Design review of a minibinder against a hemerythrin HHE domain protein

The target was a hemerythrin HHE cation binding domain protein from Eubacteriales: MAYVWSKDLETGNAMIDSQHKELIEAINALLAACATGKGRAEVAKTTKFLYDYTSKHFGDEEALQLRYKYPDYANHKQYHEGFKRVVRELAEQLNKEGPTVVLVGKVNSSIAGWLINHIKREDVKVAAHVRAQGGK

The starting design was a 91-residue minibinder: SLARLRKLQRRLREALEYREQAKKNKAQYIRDAAYHLAQSKNPKVSPEMRERYAARYKQAVADTAWTTKMLVLAKPEKASLRRQIREAKAQ

The site combined the target's N-terminal loop and the charged K7 and D8 just beyond it with a largely nonpolar surface around L31, A35, T100, V101 and V104. Binder helix 2 did most of the work of covering it. At one end, binder E51 formed a salt bridge with target K7, and binder R52 and R56 paired with target D8. In the middle, binder Q59 hydrogen-bonded to the backbone of the loop. Further along, binder W66, K69, M70, L73 and E77 lay over the nonpolar surface, joined by Y18 from helix 1.

All structures and outcomes described here were computed by a predictive model, and binding was never measured. Each variant carried one or more replacements in the template, meaning the best binder design up to that point.

1. R52K+K69M made a far poorer predicted binder than the starting design, which remained the template. On helix 2, R52 had formed a salt bridge with target D8, and K69 had rested against target A35. The variant could not be placed reliably, so its contacts were unknown. Lysine keeps the charge of arginine but lacks its reach and forked head, which may matter for pairing with a carboxylate. Either replacement could have caused the loss.

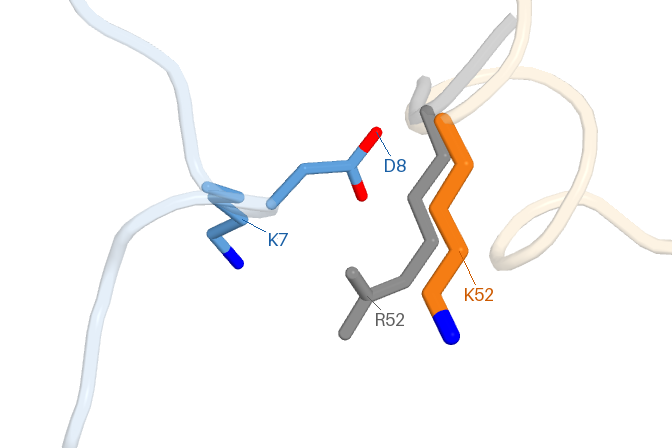
R52K is shown near target K7 and D8 with the variant laid onto the template's pose, the old side chain in gray, the new one in orange and target residues in blue. Throughout, dashed lines are the polar contacts of just the one model drawn; the text counts only contacts that most of the models share.

2. With H36Y+R56W, the design was a much poorer predicted binder and was dropped. H36 on helix 1 had made no consistent contact with the target, whereas R56 on helix 2 had paired with target D8. No dependable complex emerged. Trading that charged partner for a bulky, neutral tryptophan seemed the likelier cause, although the replacements were not tested separately.

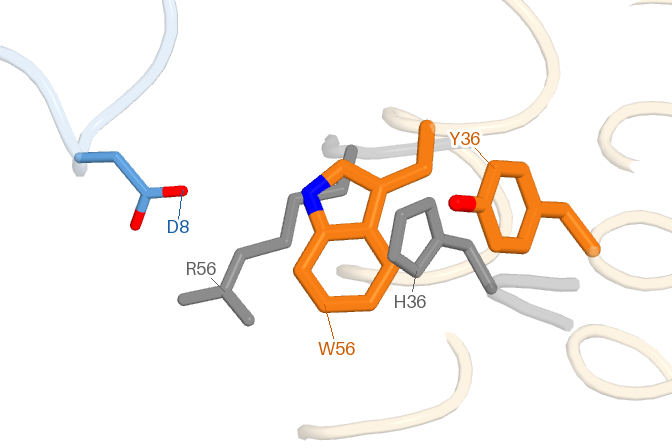
H36Y+R56W is shown with target D8.

3. K7Y gave a better predicted binder and became the template. The binder's K7, on helix 1, had not engaged the target, and the tyrosine only grazed target E97. Meanwhile, the salt bridge between binder E51 and the target's own K7 disappeared. These contacts did not readily explain the gain.

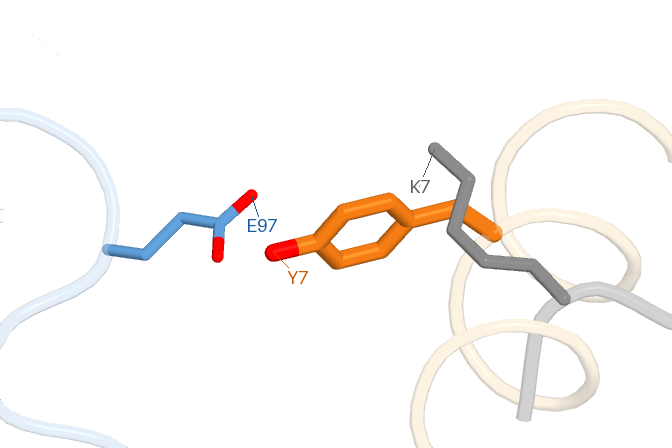
The binder's K7Y replacement is shown with target E97.

4. The E48D+A55D variant was a better predicted binder, and both helix 2 replacements were carried forward. E48 had lacked a regular partner, but the shorter D48 formed a salt bridge with target K7. Where A55 had just brushed target S6, D55 sat against it and hydrogen-bonded to the backbone of target K7. Binder E51 regained its bridge to that lysine, and binder R52 settled alongside it. Aspartate is well suited to accepting a hydrogen bond from an exposed amide at the start of a helix, so D55 plausibly helped, but its share could not be separated from that of D48.

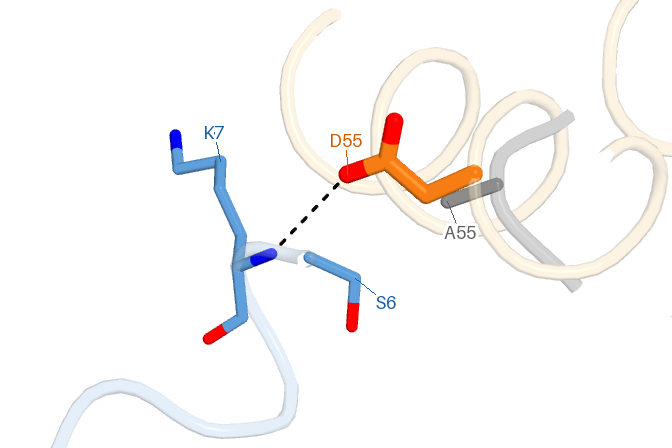
A55D is shown beside target S6 and K7.

5. W66N+M70W yielded a far poorer predicted binder, leaving the template unchanged. On helix 2, W66 had lain against target A2, L31 and A35, and M70 against target V101 and V104. The prediction gave no trustworthy arrangement for the variant. A small polar asparagine probably gave up nonpolar coverage, while a rigid tryptophan may not have fitted where a flexible methionine had.

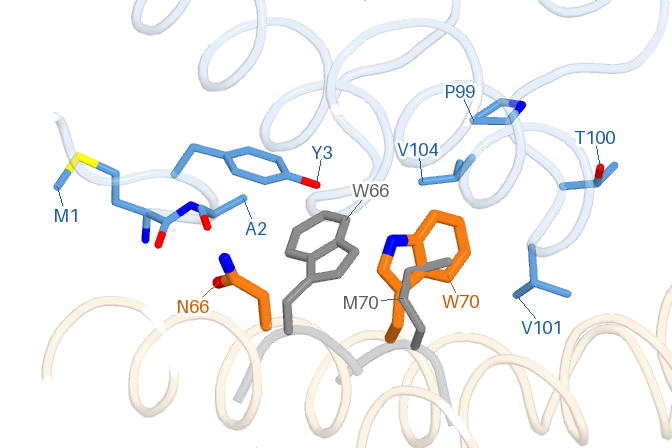
W66N+M70W is laid onto the template's pose, with target M1, A2, Y3, P99, T100, V101 and V104.

6. E77Y alone produced a much poorer predicted binder and was not kept. E77, late in helix 2, had fitted against target T100 and V101 and hydrogen-bonded to the V101 backbone. With tyrosine there, the binder's placement became uncertain. The glutamate probably capped the start of this target helix, a job for which a large, neutral phenol has the wrong shape and charge.

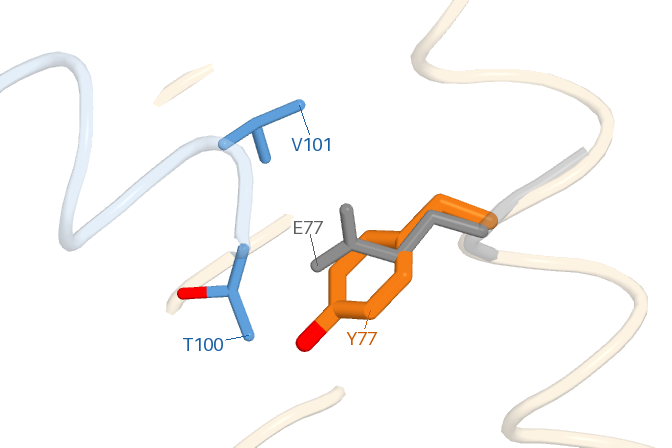
E77Y is overlaid on the template's pose beside target T100 and V101.

7. A15L made the design a better predicted binder, and it joined K7Y+E48D+A55D in the template. The alanine on helix 1 had scarcely reached target V101 and V102, whereas leucine made firm contact with V101. The longer aliphatic side chain likely filled a gap and buried more of a valine already flanked by binder Y18, M70 and E77.

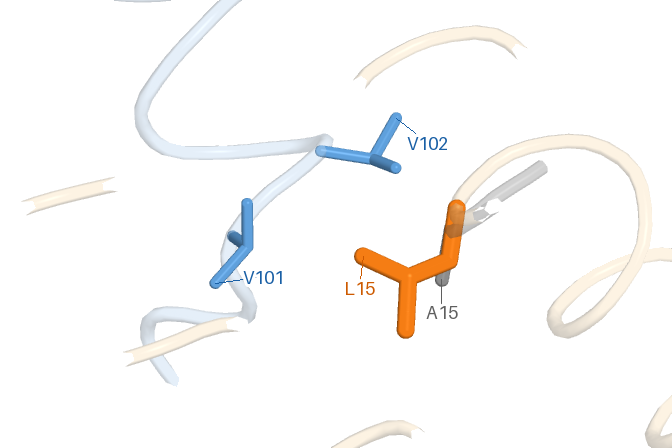
A15L is shown with target V101 and V102.

8. Y7K, which restored the starting residue, was neither a better nor a poorer predicted binder, so the template kept Y7. By this stage the tyrosine hydrogen-bonded to target E97, and lysine offered no lasting contact in its place. That bond appeared dispensable here. The earlier benefit of tyrosine may have mattered less once other parts of the interface had been reinforced.

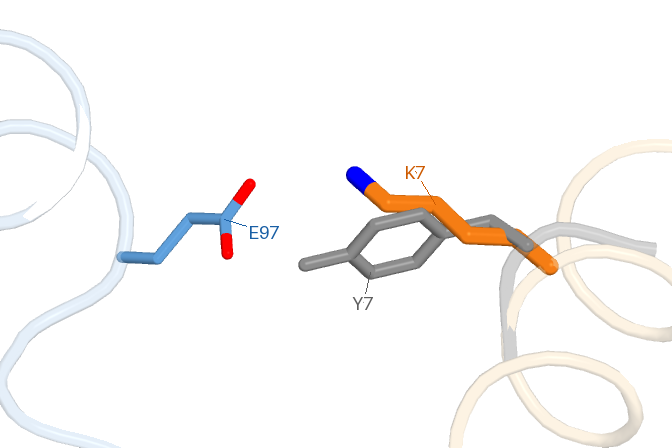
The binder's Y7K replacement is shown with target E97.

9. Y35F+D63G left the design about as good a predicted binder as the template and was not adopted. Position 35 on helix 1 did not engage the target with either ring. D63 on helix 2 had only skimmed target A2, and glycine gave up even that. Neither the hydroxyl nor the carboxylate seemed to contribute much.

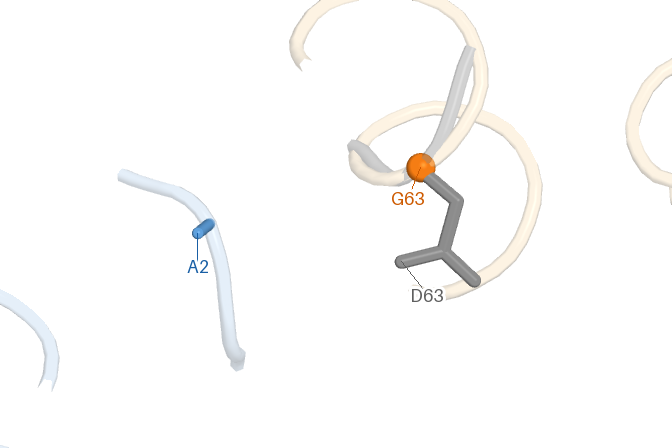
D63G is shown near target A2.

10. V72K gave a comparable predicted binder, and the template stood. Although position 72 lay on helix 2, neither valine nor lysine held a contact with the target, which probably explained the tolerance. A close approach between the positive charges of binder R52 and target K7 also vanished, without evident benefit.

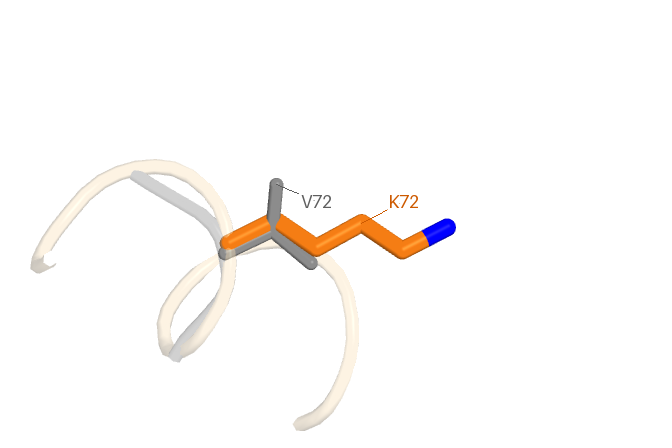
V72K is shown, with no target residue near enough to draw.

11. The D63A+W66A variant was a poorer predicted binder and was set aside. In the template, W66 spanned target A2, L31, A35 and V104, while D63 made only glancing contact with target A2. Both alanines instead lay against target M1. Binder E51 lost its bridge to target K7, and binder R52 no longer brought its charge close to that lysine. At target E97, binder Y7 exchanged its hydrogen bond for simple contact, and binder R10 gained a salt bridge. Since position 63 had tolerated glycine, removal of the tryptophan ring was the more likely cause of the decline.

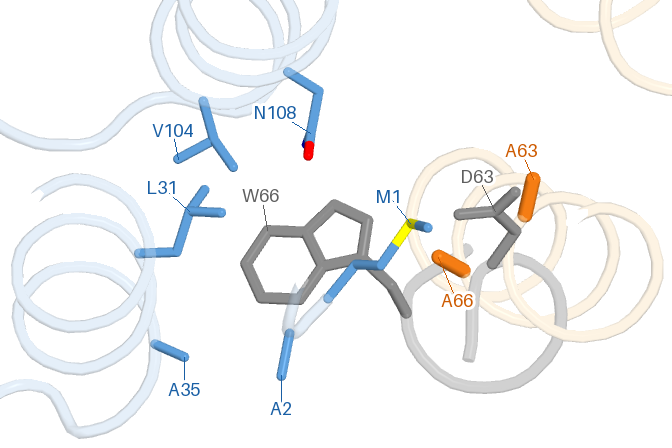
D63A+W66A is shown with target M1, A2, L31, A35, V104 and N108.

12. As a predicted binder, the A3E variant was essentially level with the template, which was retained. Near the start of binder helix 1, neither alanine nor glutamate made a persistent target contact, so the added charge apparently had little to act on.

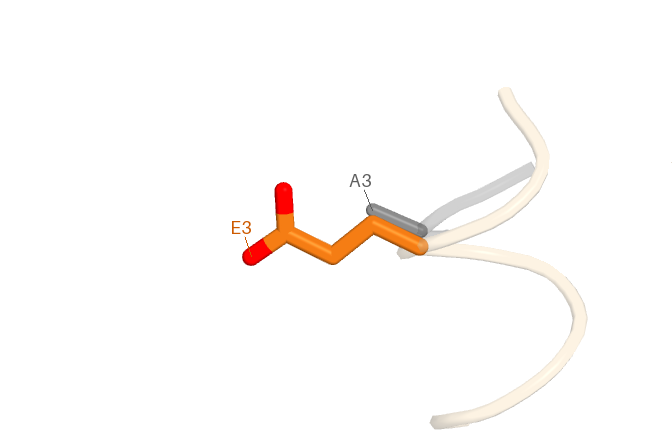
A3E is shown, with no target residue within drawing range.

13. Q59M resulted in a poorer predicted binder and was discarded. From the middle of helix 2, glutamine had hydrogen-bonded to the backbone of target A2 and V4 while leaning on target Y3. Methionine kept only the Y3 contact. Binder D55 also lost its bond to the backbone of target K7, and binder W66 lost touch with target A2, although the like-charge approach of binder R52 to target K7 eased. Methionine is similar in size but lacks the amide, which suggested that those hydrogen bonds held the target loop in position for neighbouring contacts.

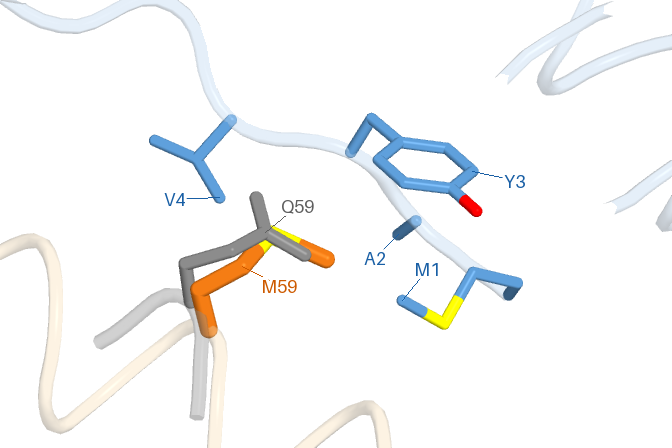
Q59M is shown against target M1, A2, Y3 and V4.

14. With L15Y, the design became a far poorer predicted binder, so leucine stayed. Tyrosine still met target V101, as leucine had. Elsewhere, binder K69 came away from target A35, and binder Y7 lay against target E97 without its hydrogen bond. The larger, more polar ring may have shifted how the helices sat, but these modest changes did not fully account for so large a drop.

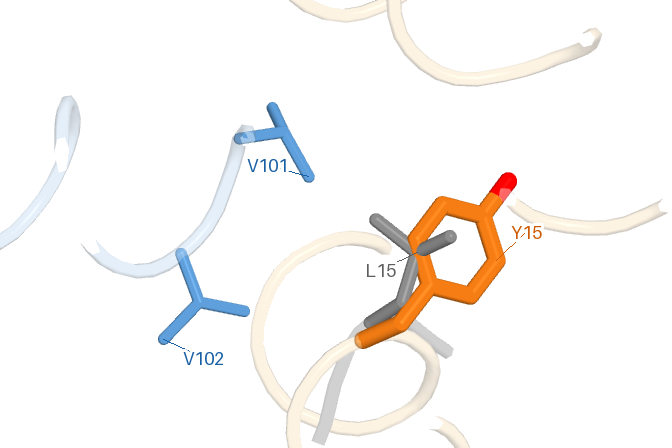
L15Y is shown beside target V101 and V102.

15. Y7F+L15A was a much poorer predicted binder, and neither helix 1 replacement was kept. Phenylalanine lacked the hydroxyl that had bonded to target E97 and found no other partner. Alanine surrendered the contact with target V101 and only just reached target V102. The earlier single replacements pointed to position 15 as the main cause, since A15L had helped and Y7K had been neutral, but an added cost from phenylalanine could not be excluded.

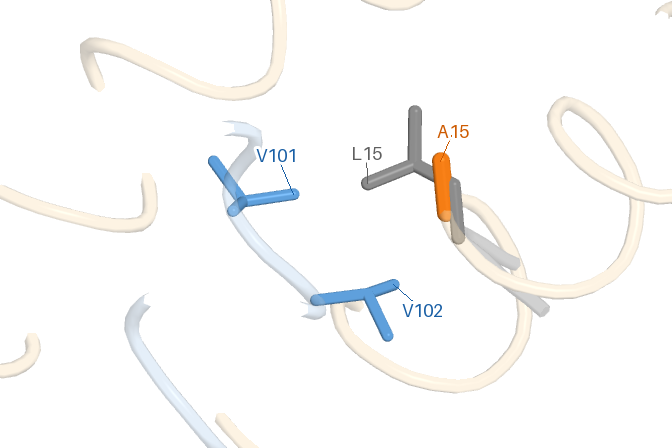
L15A is shown with target V101 and V102.

16. W66Q gave a poorer predicted binder and did not displace the template. Tryptophan had covered target A2, L31, A35 and V104, whereas glutamine made only faint contact with target L31, V104 and N108. Binder K69 and L73 both lost target A35, and binder D55 lost its bond to the backbone of target K7, while binder Y7 gained closer contact with target E97. This single replacement suggested that the broad ring both buried nonpolar surface and helped seat the rest of helix 2.

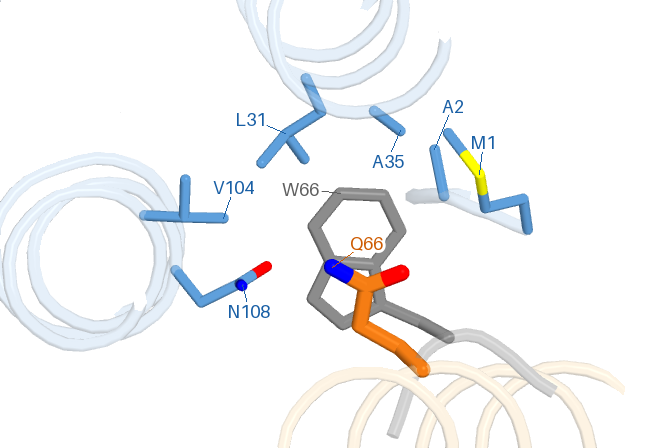
W66Q is shown with target M1, A2, L31, A35, V104 and N108.

The best design overall was variant 7, which carried K7Y+A15L+E48D+A55D. It was a far better predicted binder than the start, with a confidently modelled interface.

Its sequence was: SLARLRYLQRRLRELLEYREQAKKNKAQYIRDAAYHLAQSKNPKVSPDMRERYADRYKQAVADTAWTTKMLVLAKPEKASLRRQIREAKAQ

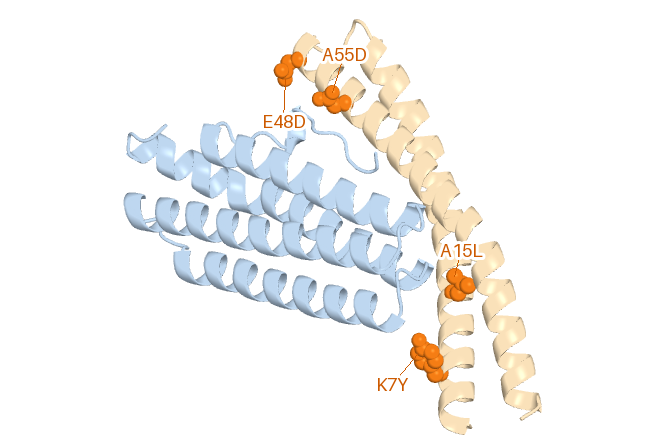
The final complex is shown with the target in pale blue, the binder in pale orange and the side chains that differ from the start as orange spheres.

On the nonpolar part of this target, the predictions favored a broad aromatic side chain at binder position 66, where tryptophan reached target A2, L31, A35 and V104. At binder position 15 they favored a medium aliphatic one against target V101, with leucine ahead of both alanine and tyrosine. Binder Y18, M70 and A74 also surrounded that valine, and binder K69 and L73 covered target A35, though none of these was tested alone.

Where the target exposed its backbone, the predictions favored side chains able to hydrogen-bond to it: an amide at binder Q59 for target A2 and V4, and a carboxylate at binder E77 for target V101. Around target K7 they favored acidic residues, with binder D48 and D55 helping when introduced together. Binder R52 and R56 supplied the opposite charge for target D8 and appeared worth keeping, though the evidence came only from paired replacements.

The changes to avoid, on these predictions, were a small or polar residue at binder position 66, loss of the amide at 59, and tyrosine at 15 or 77. Tryptophan at 56 or 70 was also suspect. The value of binder Y7 depended on the template, while the replacements tried at binder positions 3, 35 and 72, and glycine at 63, made little predicted difference.